Scientist: The target is an alphaproteobacterial gamma-butyrobetaine hydroxylase-like N-terminal domain-containing protein: MPNTDAETVARPWPVELVFQASAKSLRARFDDGMTFEIPYELLRVESPSAEVQGHSAAGKKWVAGKGDVGVLRAEPVGRYAVRLIFDDGHDSGIFTWDWLYRLGRDQDRLLADYRRAVGET

The starting design is a 68-residue minibinder: PSFRPSEEGRYLAINDGGYVIYFEVDDDGNLRIRFEPISEPEEDFPTAESEEEAERYFREFQEEFLRR

Here is the predicted structure of the unmutated complex.
């Protein structure tokens, strides 16, 4: 869909990220005033790794059974991302600040798409 | 590269020429990452000289901390 004006504006930067072990969610606050609660499940199933996203949209893997996944570690990658290490062994996803923002913004649609995809198998 | 440990938590600050990034564990055990722009010369946080060095410092900090 259209993304022209949003693409020409500086992307929001994170102010604070809180990995909440009990809630199994990431609370992400950005410098545009937005605060998102992103379930660890969404982070895992939408991981930006090639293992999940593949090399094209047709190759995307819809990984089921991640409702209770945990995050063990968050490692910085340069000044623009973190790598998340999940307790199911997945550690190849590098989440840029932009990726986290998009997950927070679009989480309802992304989770609905995910649940449809795994329920249709 | 420097750490600023505190008695109540562990901090890793990575000066990237624009931000100081703080890693903390709050009282509930949550990992908190705060981002503060560098606008004050209040701390002598050495910057990592490369992205690989920054990632190594961060990984070593988290491995020591999260394995306790």
């Amino acid at each position: 869909m259209p993304n022209t004006d949003a693409e020409t504006v500086a992307r929001p930067w994170p102010v604070e990220l809180v990995f909440q072990a009990s809630a199994k969610s990431l609370r992400a606050r950005f410098d545009d005033g937005m605060t998102f609660e992103i379930p660890y499940e969404l982070l895992r199933v939408e991981s930006p790794s090639a293992e999940v996203q593949g090399h094209s949209a047709a190759g995307k893997k819809w990984v089921a059974g991640k409702g209770d996944v945990g995050v063990l570690r968050a490692e910085p990658v340069g000044r623009y991302a973190v790598r998340l290490i999940f307790d199911d062994g997945h550690d190849s996803g590098i989440f840029t600040w932009d990726w986290l923002y998009r997950l927070g913004r679009d989480q309802d649609r992304l989770l609905a798409d995910y649940r449809r995809a795994v329920g249709e198998t | 590269p420097s750490f600023r440990p505190s008695e109540e938590g562990r901090y890793l600050a990575i000066n990237d020429g624009g931000y100081v990034i703080y890693f903390e564990v709050d009282d509930d055990g949550n990992l908190r990452i705060r981002f503060e722009p560098i606008s004050e010369p209040e701390e002598d946080f050495p910057t990592a000289e490369s992205e690989e060095e920054a990632e190594r410092y961060f990984r070593e900090f988290q491995e020591e901390f999260l394995r306790r």

How does it sit?

Colleague: The structures and every effect on binding are computed from a model of the interface, not measured. The binder's third strand pairs with a target strand, with L31, I33 and F35 making backbone hydrogen bonds to target F19, L17 and V15. Its helix lies along target R73 to G78.

Scientist: We begin with R32→E, I33→L and Q62→L. R32 forms a salt bridge with target E16 and touches V18, I33 pairs with target L17, and helix residue Q62 meets target R73 and bonds to A74's backbone. Briefly, what happens to binding?

Colleague: The changes are predicted to impair it, and no reliable pose emerges. Glutamate may repel target E16, though any of the three could be responsible.

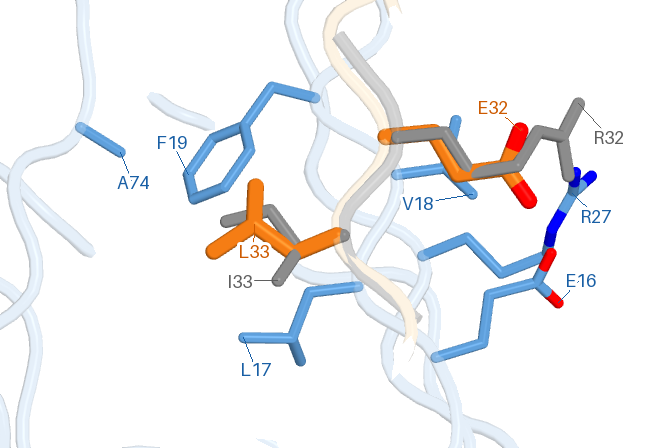
I33→L and R32→E near target E16, L17 and V18, with old side chains gray, new ones orange and target residues blue. The close-ups each come from a single predicted structure, whose polar contacts are dashed; the text counts only contacts that most of the models share.

Scientist: Next are N30→Y, I33→F and F35→I, all on the pairing strand. N30 touches target F19 and Q20 and bonds to A21's backbone, while F35 nestles against target P14, V15, L17 and W97. Is this a gain-of-binding variant?

Colleague: No, it is predicted to lose binding. Its placement is uncertain, but isoleucine may fill F35's hydrophobic site poorly, or a ring at 33 may crowd the interface.

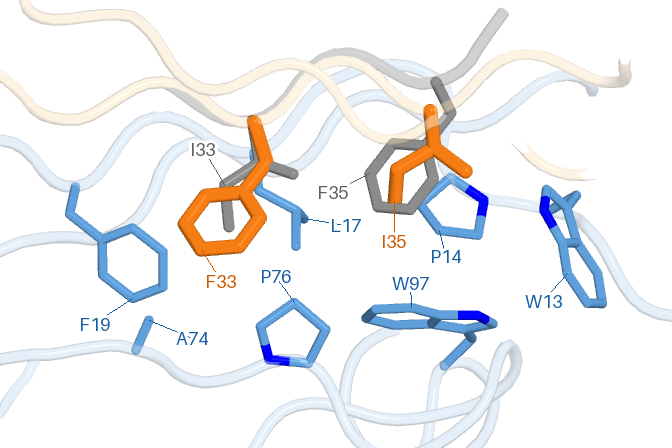
F35→I and I33→F with target P14, L17 and W97.

Scientist: N30→V and Q62→R replace the amides that bond to target A21 and A74. Positive, negative or null for affinity?

Colleague: Negative, most likely, with no dependable pose predicted. Valine's side chain cannot hydrogen-bond, and arginine might be repelled by target R73.

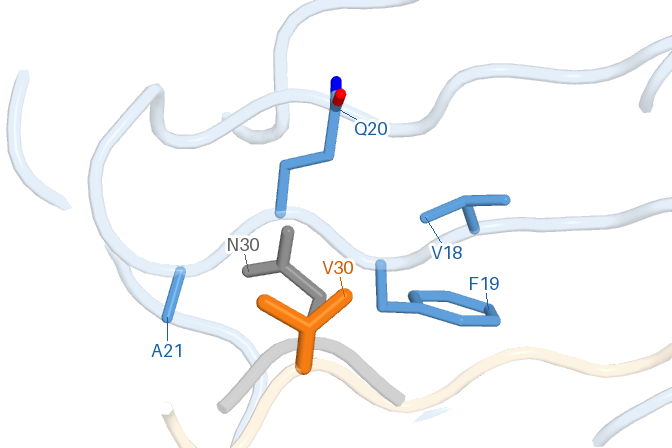
N30→V beside target F19, Q20 and A21.

Scientist: Take Y19→Q, D44→G and E55→L. Y19, on the second strand, touches target W13, loop residue D44 has no lasting contact, and helix residue E55 touches target V77. Would this hurt the grip?

Colleague: No, predicted binding holds about steady, and the starting design remains the baseline. Q19 keeps contact with target W13 and adds a hydrogen bond, L55 shifts to target P76, and I33 gains packing against target L17. These contacts bring no evident net benefit.

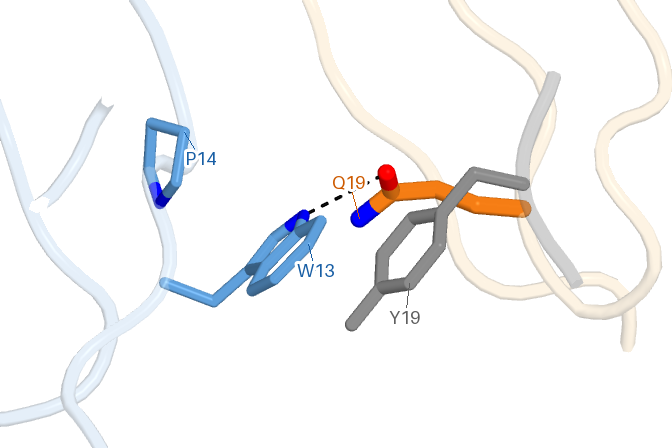
Y19→Q with target W13 and P14.

Scientist: Now G29→N and E63→D. G29, on the pairing strand, has no stable contact, and E63, on the helix, only grazes target R73. Stronger or weaker?

Colleague: Stronger, by prediction, so both enter the baseline. D63 forms a salt bridge with target R73, while N29 brushes target A21. The shorter acid may position its charge better, though its contribution isn't isolated.

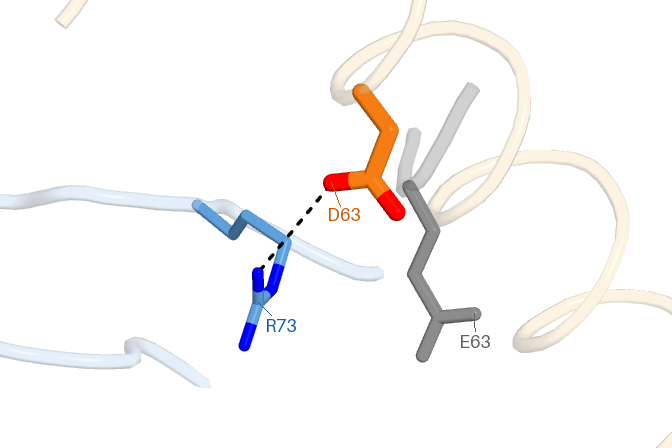
E63→D with target R73.

Scientist: R59→Y and Q62→D change two helix residues resting on target R73, with Q62 also bonding to target A74. Is affinity enhanced over the baseline?

Colleague: No, computed affinity is diminished, and the pose is unresolved. An acid near arginine sounds attractive, but aspartate is shorter than glutamine and lacks its hydrogen-bond donor, which may cost the backbone bond.

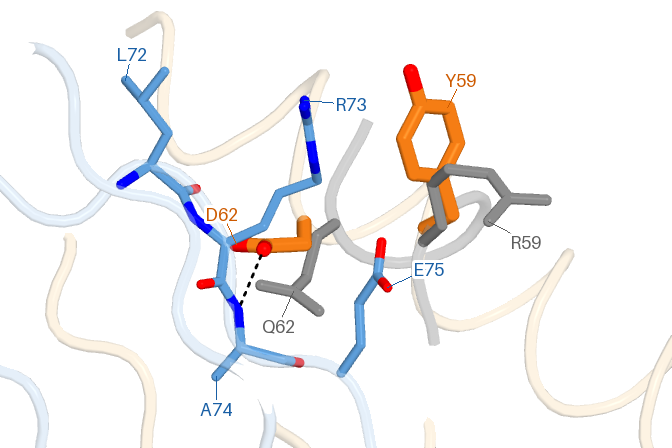
Q62→D and R59→Y near target R73, A74 and E75.

Scientist: R32→W, I33→K and F35→M replace the salt bridge to target E16, the residue paired with target L17, and the ring against target W97. In brief, the effect on binding?

Colleague: They impair it severely in the prediction, leaving no trustworthy pose. Losing a charge pair and aromatic packing while putting lysine near hydrophobic residues is plausibly too much for this strand.

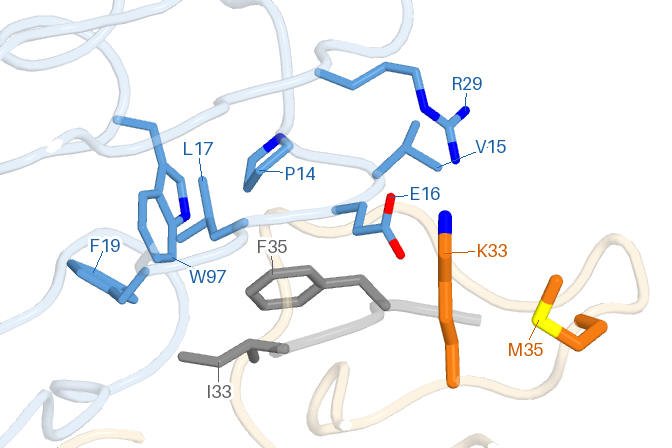
F35→M and I33→K, laid onto the earlier design's pose, with target P14, L17 and W97.

Scientist: Consider D16→P and N29→S. D16, on the first strand, makes a salt bridge with target R79, and N29 skims target A21. Should this count as a gain of binding?

Colleague: No, a large loss is predicted, and the binder cannot be placed with confidence. Proline removes the charge and may also distort the strand, since it restricts the backbone and has no amide hydrogen.

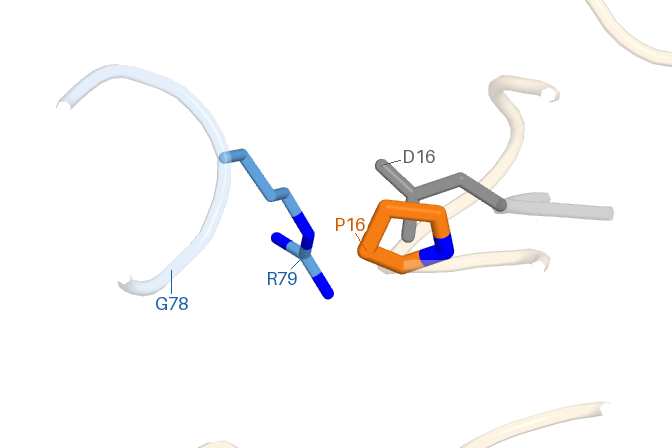
D16→P with target G78 and R79.

Scientist: How would you rate G17→E with F23→L for affinity? Loop residue G17 lightly touches target R79, and F23, on the second strand, rests on target P76.

Colleague: Most likely negative, as modelled. E17 gains a salt bridge with target R79, but L23 loses hold of target P76. Elsewhere, some packing is gained, while R34 loses its packing against target E16. I suspect the missing ring outweighs the new charge pair.

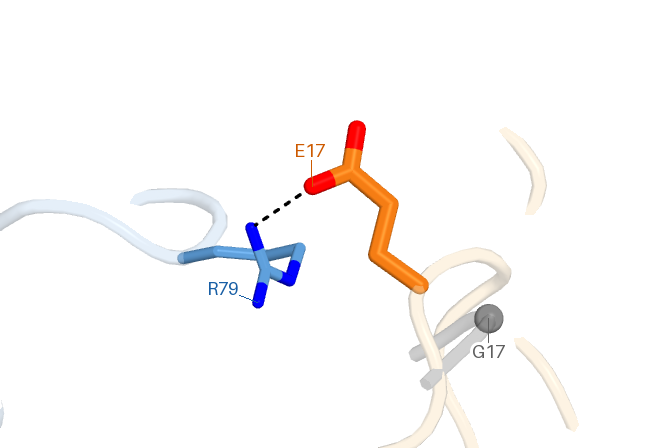
G17→E with target R79, the old binder laid onto the new pose.

Scientist: This round has E51→Q and E55→L, both on the helix. In the baseline, E51 contacts target G78 and E55 sits near the like charge of target E75. Would the grip suffer?

Colleague: Yes, binding is expected to weaken. Q51 only grazes target G78, L55 meets target P76, and Y19 picks up target W13. Removing a repulsion apparently isn't enough, and looser contact at 51 may contribute.

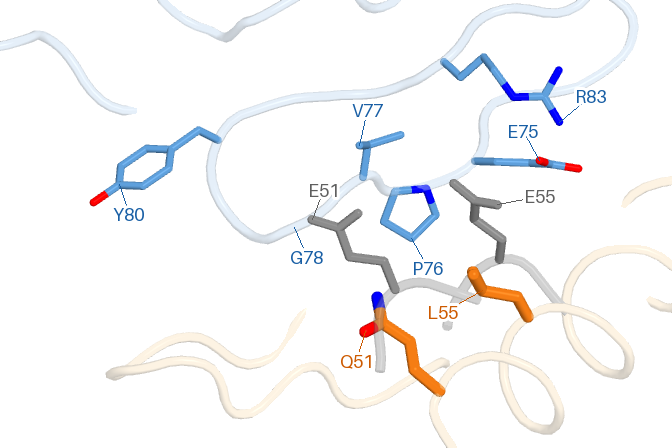
E55→L and E51→Q with target E75, P76, V77 and G78.

Scientist: What about N30→E and F58→S? N30 touches target Q20 and bonds to A21, while F58, on the helix, covers target E75 and P76. Pick a word: stronger or weaker?

Colleague: Neither. Predicted binding is about equal, so the baseline stays. E30 still touches target Q20 without the backbone bond, and S58 still touches target P76. That suggests neither this bond nor this ring is essential.

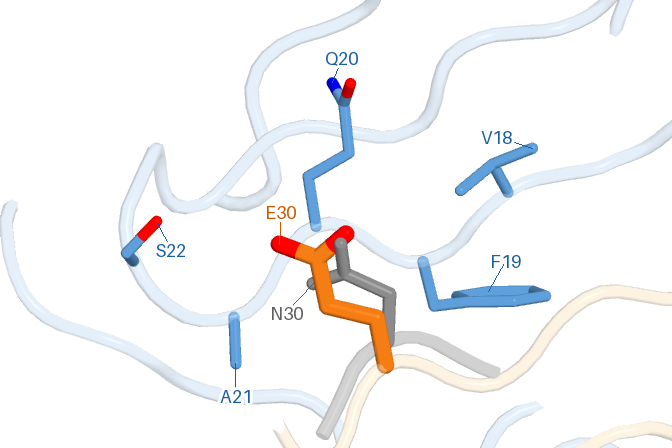
N30→E near target Q20 and A21.

Scientist: D16→L and F58→D remove the salt bridge to target R79 and that same ring over target E75 and P76. Does affinity exceed the baseline's?

Colleague: No, it is predicted to fall, with no clear pose. Since serine seems tolerated at 58, the trouble could be an acid beside target E75, the leucine at 16, or both.

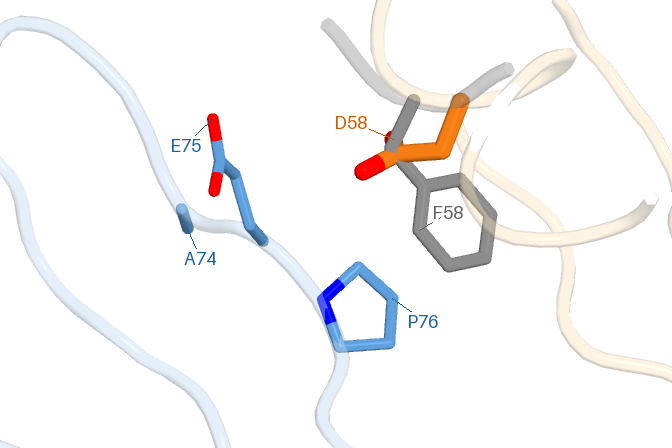
F58→D with target A74, E75 and P76.

Scientist: Then E7→P, D16→Y and E55→L. Loop residue E7 has no regular target contact, D16 pairs with target R79, and E55 lies near target E75. In short, what do they do to binding?

Colleague: They improve predicted binding greatly, and all three join the baseline. Y16 lies against target G78, L55 against target E75, and P7 still has no stable contact. I33 also gains target P76, and R59 gains target E75. Trading repulsion for packing may help, but E55→L has already appeared in neutral and losing rounds, so the credit belongs to the combination.

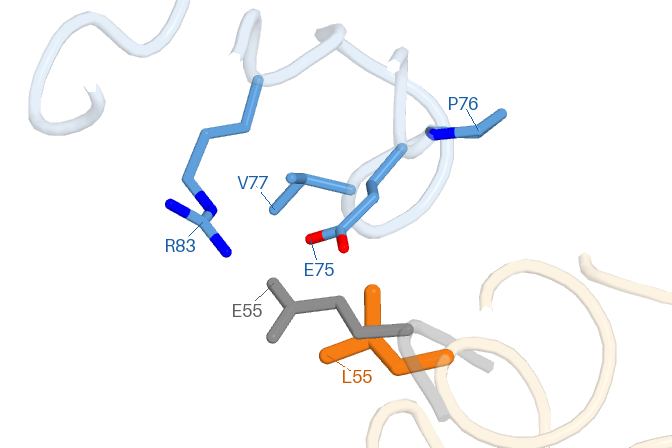
E55→L with target E75, P76, V77 and R83.

Scientist: Now G17→L and E51→Q. G17 just brushes target R79, as E51 does target V77 and G78. Is this a gain-of-binding variant?

Colleague: Yes, it gains predicted binding and becomes the baseline. Binder L17 covers target G78 and R79. Q51 hydrogen-bonds to the backbone of target P76 and G78 and touches V77. Y19 also reaches target R79 and F35 target P76, although R32 nears the like charge of target R27. An amide can both donate and accept hydrogen bonds, which may suit this exposed backbone. Since E51→Q also appears in a losing round, any benefit probably depends on its neighbours.

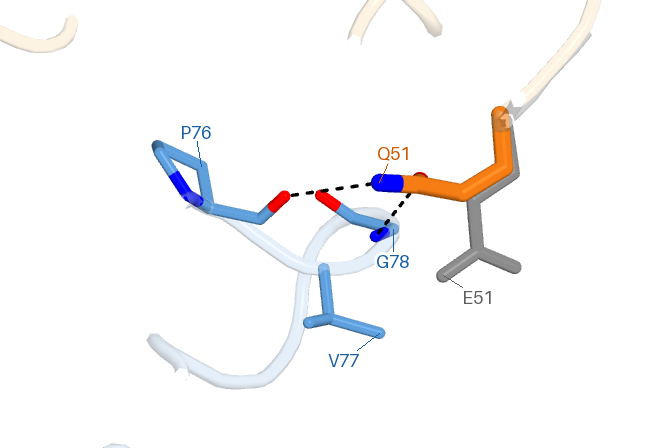
E51→Q with target P76, V77 and G78.

Scientist: Rate Y16→L, R34→L and R68→F for affinity. Y16 now only grazes target G78, strand residue R34 lies against target E16, and terminal R68 skims target L72 and R73.

Colleague: Strongly negative, most likely, going by the prediction. F68 settles onto target L72 and R73, but L16 loses steady contact and L34 scarcely reaches target V15 and E16. F35 also loses target P76. Better packing at the tail apparently cannot offset those losses.

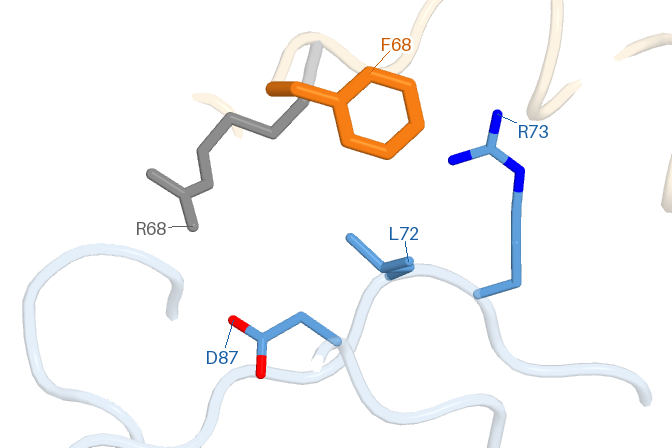
R68→F with target L72, R73 and D87.

Scientist: Y16→F removes the hydroxyl from the ring grazing target G78, and Q62→L replaces the amide that touches target R73 and bonds to A74. Would that hurt the grip?

Colleague: Yes, modelled binding weakens sharply. F16 contacts target G78 and L62 keeps target R73, but the bond to target A74 disappears, as does F35's contact with target P76. Every variant that replaces Q62 fares worse, which points to its amide, though it never changes alone and the tyrosine hydroxyl could matter too.

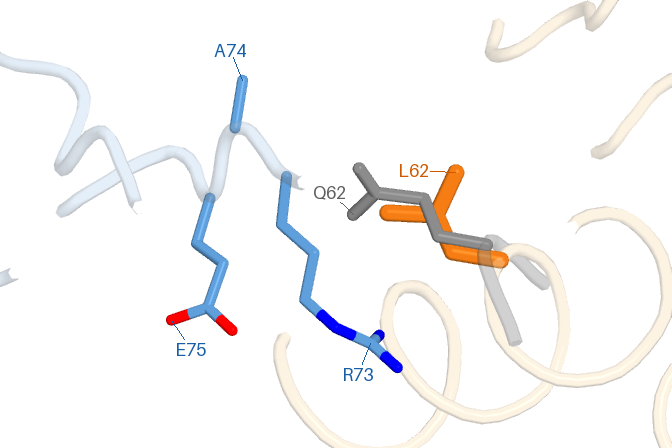
Q62→L with target R73, A74 and E75.

Scientist: Which design is best overall?

Colleague: The one carrying E7→P, D16→Y, G17→L, G29→N, E51→Q, E55→L and E63→D: PSFRPSPEGRYLAINYLGYVIYFEVDDDNNLRIRFEPISEPEEDFPTAESQEEALRYFREFQDEFLRR

Its interface is confidently modelled, and its predicted binding is far better than the starting design's.

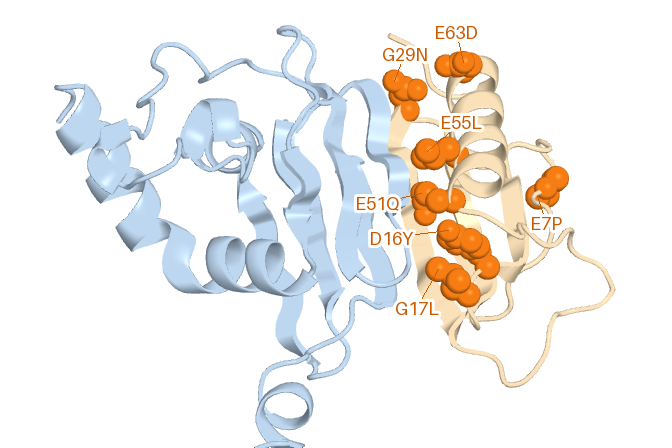
The whole final complex, with the target pale blue, the binder pale orange and side chains that differ from the start as orange spheres.

Scientist: So what does this target want from a binder?

Colleague: The predictions favor a strand paired with target V15, L17 and F19 through binder positions 35, 33 and 31. Those carry hydrophobic side chains, with a ring at 35 against target W97, while arginines at 32 and 34 face target E16.

Along the helix, they favor glutamines at 51 and 62 for the target's backbone, aspartate at 63 for target R73, and leucine at 55 with arginine at 59 beside target E75. Phenylalanine at 23 covers target P76, and tyrosine at 16 with leucine at 17 suits the target's G78 and R79 loop. Binder positions 30 and 58 seem to allow some variation.

They disfavor acids facing target E16 or E75, proline at 16, losing the rings at 23 or 35, and replacing Q62. Because the changes come in groups, each of these preferences is an inference.